Target, the tRNA threonylcarbamoyladenosine biosynthesis protein TsaE from Bacteroidota: MEKQIQYQSLEQLPEVAAQITEFGKSELVWLFEGQMGAGKTTLIKALCANWGVTNHVQSPTFSIVNEYITETKETLYHFDFYRLKNEVEAMDMGVEEYFDSGNYCFVEWPSKIENLWPLNYLSIEISVQTDGSRLIILKKN

Starting minibinder, 73 residues: SEKERTIARYQRFIRVYKALVVLKREILAWLAEGGGMPDEERARMRADTERRLAYAKRRIPIDKARLRAVKAQ

This is the structural model for those sequences.
Amino acid sequence: MEKQIQYQSLEQLPEVAAQITEFGKSELVWLFEGQMGAGKTTLIKALCANWGVTNHVQSPTFSIVNEYITETKETLYHFDFYRLKNEVEAMDMGVEEYFDSGNYCFVEWPSKIENLWPLNYLSIEISVQTDGSRLIILKKN
Amino acid sequence: SEKERTIARYQRFIRVYKALVVLKREILAWLAEGGGMPDEERARMRADTERRLAYAKRRIPIDKARLRAVKAQ
């Protein structure tokens, strides 16, 4: 199942976040793909705001994982595998336990752990169009 | 097939976690001999290694059960 969303400015992000949430809320593990600078972290901040996260949201590039609390008191895990050396490192730190936890997981640089992806996930691919707008392609698996 | 891919996935996970068990035991043995570091740092590394060893040991039967379930489909 696939959905596309296009936006031109950051002012549209609250509506974009709501649309992504409505489409993807059935999936616990969300995989954010896109080139550096495409807006992955900015989108994650907008999603966290939509979910009432009051924590400071930033990519956990060195810590690999951050934990946030939503307004409904649910735990949200935010991963950044940019600096990951190999998939065994991710297995060793227990990533599968996070994916199996029943909590939402937002994952940046998921290709670094492609062989560890759960069977069910939301794929979120963000790209910059020639006119500078962003195209988001959403796929459930 | 999807079934064959899932079987291969769990077989790989079991192999990796078994290798991690071996590695963590070797690290603990090295730390027991002093590890070339101050006592406080050695204690922190021992505790972290023990945690990760326990985790890897826990994952092996889980993945074995998942593998059995898939093969029975």

All structures and binding effects described here come from computation rather than measurement.

## Step 1: Y55->R

Y55->R, in helix 2 of the binder, gave a better predicted binder and became the template, the design on which further substitutions were made. The tyrosine had rested against target G94 and E97. Arginine kept those contacts while adding a salt bridge to E97, packing against target M93 and a hydrogen bond to the backbone of target D92. A long, positively charged side chain probably suited this site because it could reach both an acidic group and the nearby backbone.

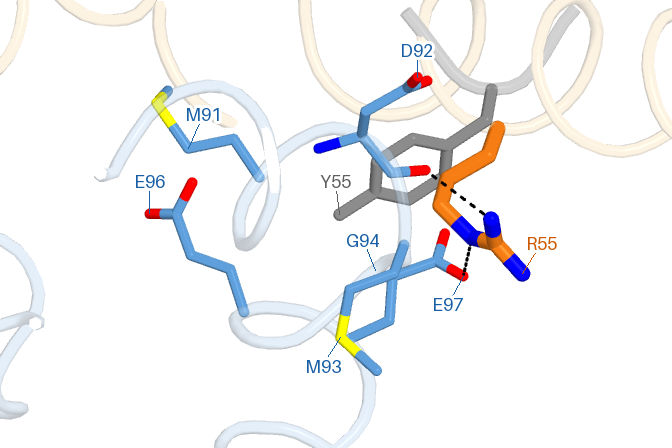
Y55->R beside target D92, M93, G94 and E97, with the old side chain in gray, the new one in orange and target residues in blue. These views use one predicted model apiece and draw its polar contacts as dashes; only those that persist from model to model count as bonds in the text.

## Step 2: F13->Y

F13->Y, in helix 1, was predicted to weaken binding and was not kept. Either ring lay against target M91, E96 and L116, and tyrosine added a hydrogen bond to the backbone of target N115. Elsewhere, binder R55 lost its packing against target M93. These contacts did not clearly explain the result, though the new bond may not have repaid the cost of removing water from the hydroxyl.

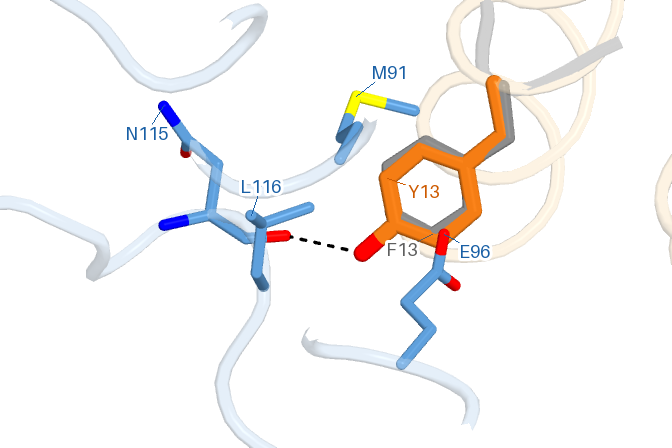
F13->Y among target M91, E96, N115 and L116.

## Step 3: F13->K

The F13->K variant outperformed the template in silico and replaced it. Lysine preserved the packing against target M91 and L116 and formed a salt bridge with target E96, which phenylalanine had only leaned on. Binder R9 also exchanged a hydrogen bond to the backbone of target W117 for contact with N115. Lysine appeared to match this mixed surface, offering a hydrocarbon stem to the nonpolar residues and a charged tip to the glutamate.

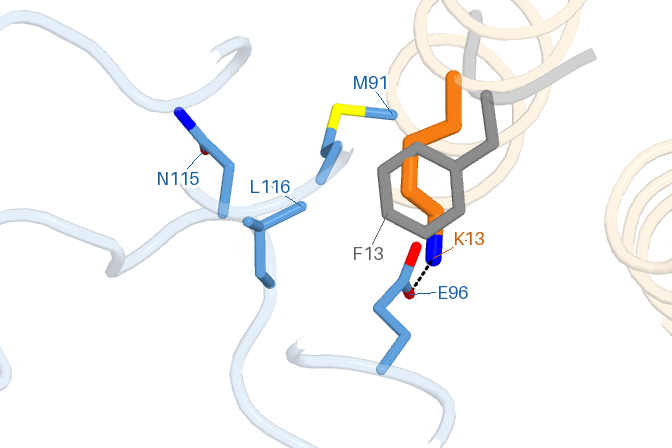
F13->K with target M91, E96, N115 and L116.

## Step 4: K24->N

K24->N, in helix 1, produced a far poorer predicted binder, so lysine stayed. Its salt bridge with target D92 gave way to a glancing contact, and binder R52 lost its hydrogen bond to the D92 backbone, packing against that residue instead. Asparagine is short and neutral, and presumably lacked both the reach and the charge to hold the aspartate.

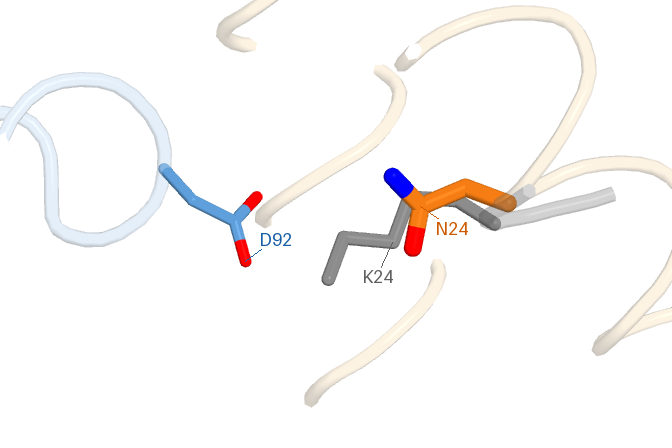
K24->N opposite target D92.

## Step 5: R58->Y

With R58->Y in helix 2, the design underperformed in silico and was set aside. Arginine had formed a salt bridge with target E97, whereas tyrosine only grazed it. No other contact changed, which suggested that this charge pair was useful even though binder R55 already engaged the same glutamate.

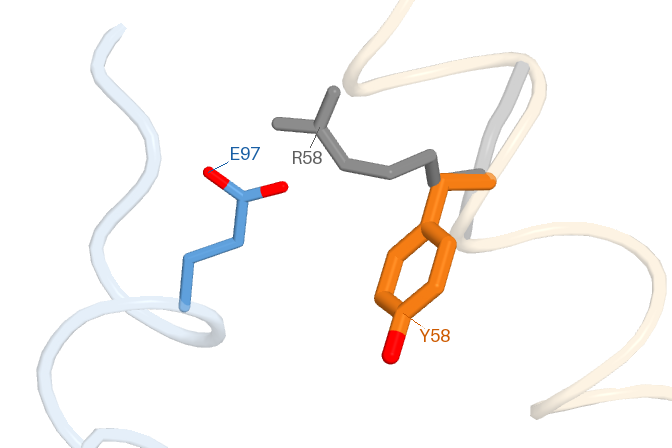
R58->Y next to target E97.

## Step 6: K24->Y

K24->Y was predicted to weaken binding greatly, and the template stood. Tyrosine reached target D92 and made a hydrogen bond in place of the salt bridge. However, binder L20 lost its packing against D92, and binder R52 again lost its bond to the D92 backbone. Taken with step 4, this implied that reach and polarity were insufficient at position 24 without a positive charge.

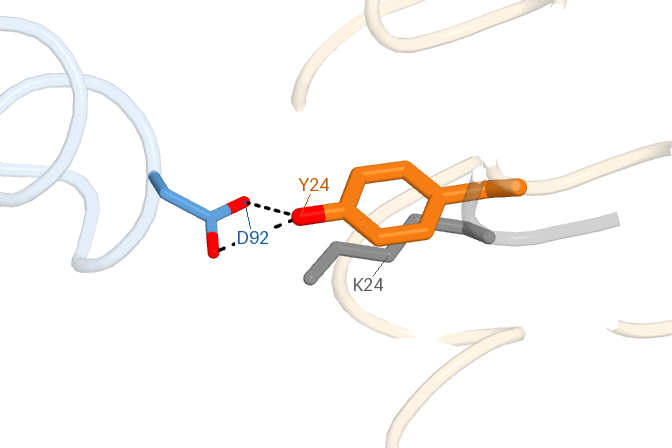
K24->Y facing target D92.

## Step 7: K13->M

K13->M yielded a poorer predicted binder and was discarded. Methionine covered target M91 and L116 as lysine had, but could not form the salt bridge with target E96. New hydrogen bonds from binder R9 to the backbone of target N115 and W117 did not make up the difference. Because the two side chains are similar in length and flexibility, the comparison pointed to charge as the advantage of lysine.

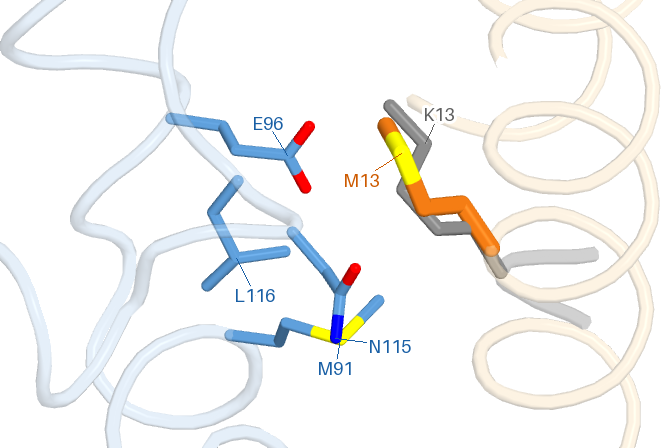
K13->M beside target M91, E96, N115 and L116.

## Step 8: R55->L and R59->E

Together, R55->L and R59->E in helix 2 underperformed by a wide margin in silico, and neither was kept. In the template, R55 engaged target D92, M93, G94 and E97, while R59 lay against target E96 and E97 and paired with D100. The variant could not be placed reliably on the target, so its contacts were unknown. Removing two positive charges and adding a negative one opposite this acidic stretch plausibly caused repulsion, but the effects of the two substitutions could not be separated.

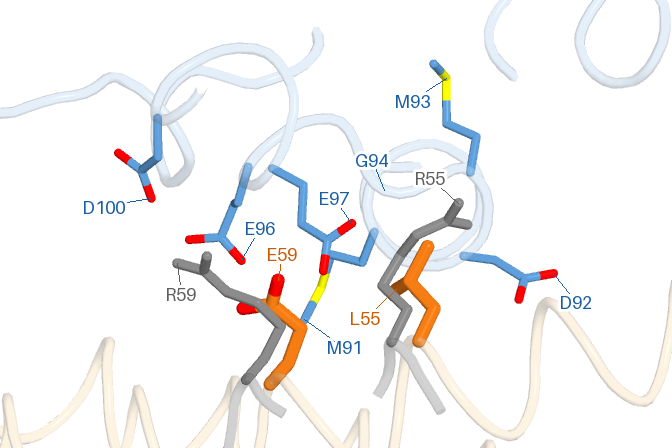
The sites of R55->L and R59->E near target D92, E96, E97 and D100.

## Step 9: Y17->L

Y17->L, in helix 1, was predicted to weaken binding, and tyrosine was retained. Leucine still made nonpolar contact with target M91 but offered nothing to replace the hydrogen bond to target E96. Like position 13, this position seemed to favor a side chain able to serve both the methionine and the glutamate.

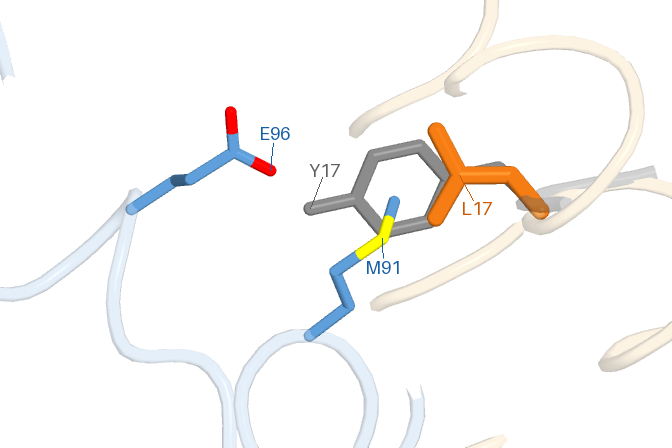
Y17->L with target M91 and E96.

## Step 10: R55->E and R58->M

Combining R55->E with R58->M gave a much poorer predicted binder and left the template unchanged. Both arginines had formed salt bridges with target E97, and no dependable binding arrangement emerged for the variant. A likely reason was that methionine removed one attraction to E97 while glutamate turned the other into a repulsion, although the share of each remained unknown.

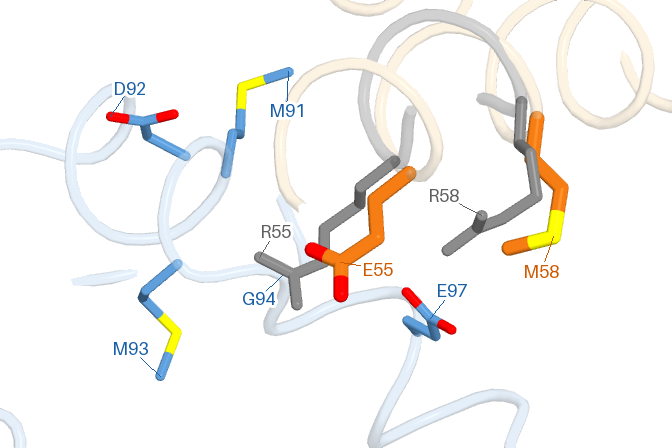
The sites of R55->E and R58->M near target D92, M93, G94 and E97.

## Step 11: K13->S and R55->Y

The variant carrying K13->S and R55->Y strongly underperformed in silico and was dropped. Serine scarcely reached target M91 and E96, giving up the packing and salt bridge of lysine. Tyrosine returned to its starting contacts with target G94 and E97, without the salt bridge or backbone hydrogen bond of arginine. Binder R59 gained a salt bridge with target E96, but this apparently could not offset the combined losses on both helices.

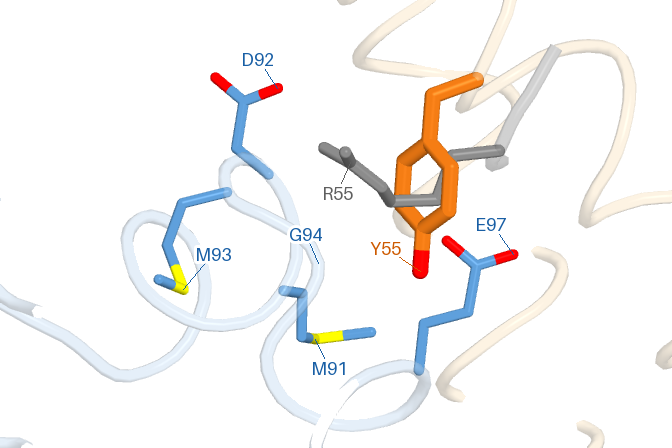
R55->Y beside target D92, M93, G94 and E97.

## Step 12: R12->W and A65->E

R12->W in helix 1 and A65->E in helix 2 were jointly predicted to strengthen binding, and both entered the template. Arginine had formed a salt bridge with target E87, whereas tryptophan lay against E87 and target M91. Position 65 made no persistent target contact before or after. Covering the methionine with a broad aromatic ring was a plausible source of the gain, but neither substitution was tested alone, and E65 may have acted through the binder's own helix or overall charge.

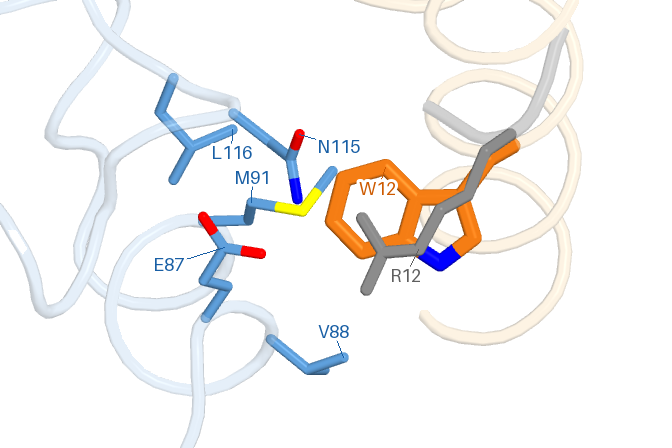
R12->W among target E87, V88, M91, N115 and L116.

## Step 13: L20->N and R52->L

L20->N in helix 1, paired with R52->L in helix 2, made a poorer predicted binder that was not carried forward. Asparagine kept little of the contact that L20 had made with target D92. Leucine at position 52 touched D92 but lacked the salt bridge and backbone hydrogen bond of arginine. Binder K24 also lost its salt bridge to D92, and binder V16 its contact with target V88. The loosening around D92 probably outweighed new contacts from binder R9 and Y10 to target E114 and L119, respectively.

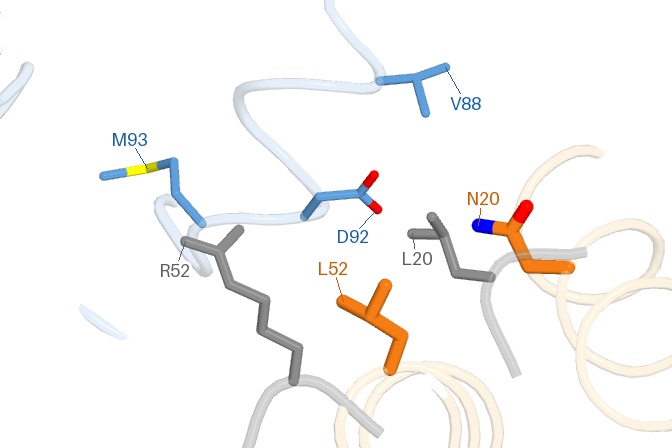
R52->L and L20->N around target V88, D92 and M93.

## Step 14: R9->I

R9->I, in helix 1, left predicted binding essentially unchanged, and the template kept arginine. Isoleucine rested against target N115 just as arginine had, while binder R55 lost its packing against target M93. In this template, the charge at position 9 appeared to contribute little.

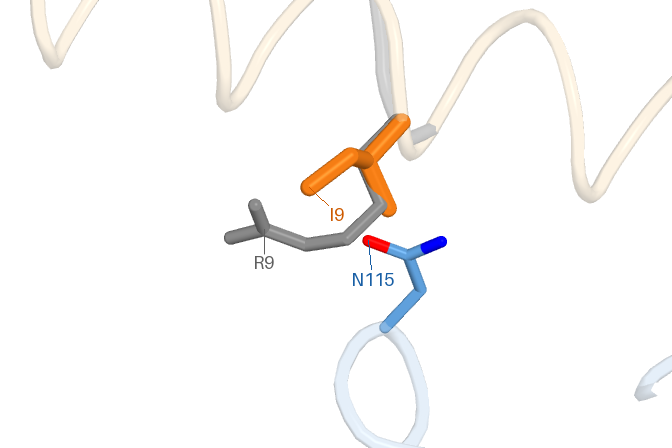
R9->I next to target N115.

## Step 15: L20->M and R55->Y

L20->M with R55->Y was predicted to weaken binding sharply, and both were rejected. The binder sat differently on the target, with methionine meeting target M91 instead of D92. Tyrosine lay along target E96, E97 and D100, hydrogen bonding to D100 and the E96 backbone. Gone were the bonds from R55 to the backbone of target D92 and M93, along with the salt bridges from binder R52 to D92 and from binder R55 and R58 to E97. The new neutral contacts seemed a poor exchange for those charge pairs, though neither substitution could be held solely responsible.

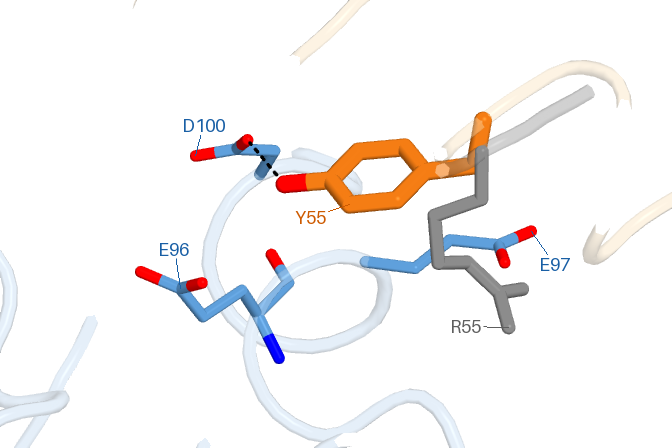
R55->Y near target E96, E97 and D100, with the old binder superimposed on the new pose.

## Step 16: L20->M and R55->E

Pairing L20->M with R55->E resulted in a far poorer predicted binder, and the template was retained. L20 had contacted target D92, and R55 had bridged the backbone of D92 and M93 to the side chain of target E97. The placement of the variant was too uncertain to assign new contacts. Glutamate at position 55 would be expected to repel the acidic residues and could not donate the backbone hydrogen bonds, but a cost from methionine was also possible.

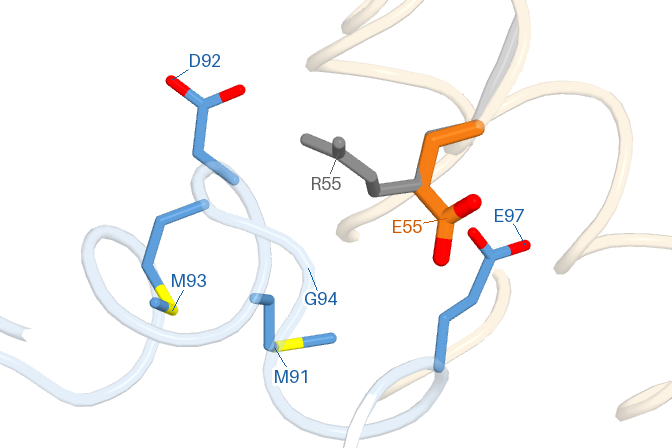
R55->E near target D92, M93, G94 and E97, with the variant superimposed on the pose of the earlier design.

## Step 17: W12->R and K13->F

W12->R and K13->F, which restored two starting residues, underperformed heavily in silico and were not adopted. Arginine only brushed target E87 and M91, losing the packing of tryptophan without recovering its original salt bridge. Phenylalanine contacted target M91, E96 and L116 but could not pair with the charge of E96. Binder R55 also lost its hydrogen bond to the backbone of target M93. The result agreed with the preference for lysine in step 3, but did not isolate the contribution of tryptophan.

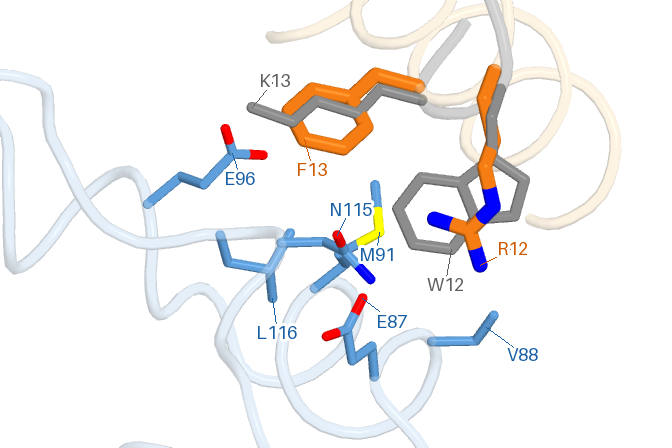
K13->F and W12->R among target E87, M91, E96 and L116.

## Step 18: R9->D and K24->Q

R9->D together with K24->Q was predicted to weaken binding severely, so the template remained as it was. Aspartate lost the contact with target N115 and found no lasting replacement. Glutamine made a hydrogen bond to target D92 where lysine had made a salt bridge. Steps 4 and 6 suggested that neutralizing position 24 could account for much of the decline, although a penalty from the negative charge at position 9 was not excluded.

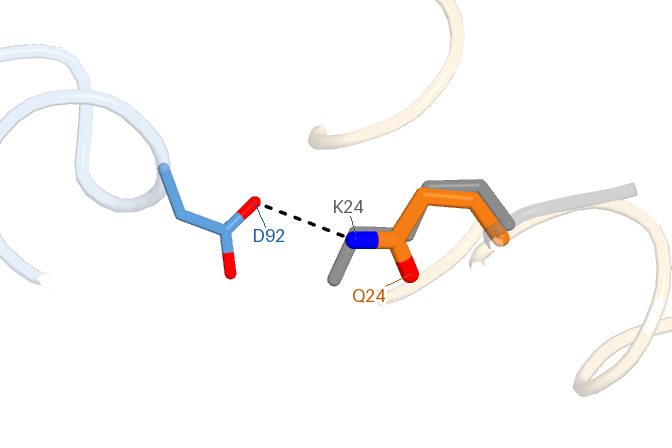
K24->Q opposite target D92.

## Best design

The best design was the template established in step 12, which carried R12->W, F13->K, Y55->R and A65->E. It was a far better predicted binder than the starting design, and its interface was modelled with confidence.

Final sequence: SEKERTIARYQWKIRVYKALVVLKREILAWLAEGGGMPDEERARMRADTERRLARAKRRIPIDKERLRAVKAQ

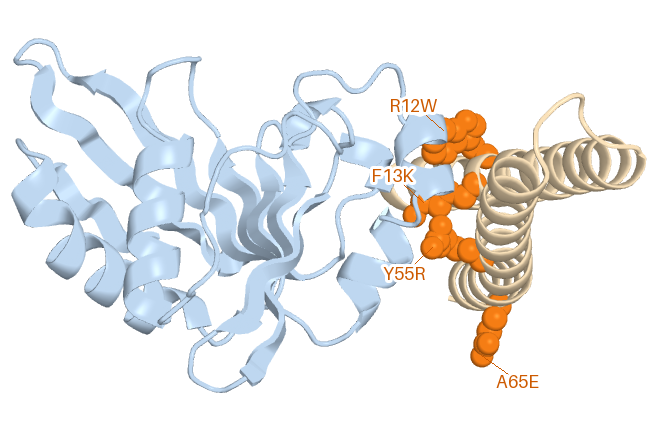
The whole final complex, with the target in pale blue, the binder in pale orange and side chains that differ from the start as orange spheres.

## What the predictions favored

The predictions favored positive side chains opposite the acidic target residues D92, E96, E97 and D100. Single substitutions supported lysine at binder position 24 for D92, lysine at 13 for E96, and arginine at 55 and 58 for E97, with R55 also bonding to the target backbone. Binder R52 paired with D92, and binder R59 and R66 with D100, though their individual contributions were not tested.

Around target M91, the favored side chains offered nonpolar surface, often with a polar tip. Binder K13 and Y17 covered the methionine while engaging E96. Binder W12 and V16 completed this patch, and L20 lay against neighboring target D92, but the evidence for these three was less direct. Position 9 accepted either arginine or isoleucine.

The predictions argued against neutral residues at binder positions 13, 24 and 58, and against giving up the hydrogen bond of Y17. Every pair of substitutions that removed R55 was strongly disfavored, and those that also put glutamate at 55 or 59 left no reliable placement on the target. On this acidic surface, an added neutral hydrogen bond was generally a poor predicted substitute for a well-placed salt bridge.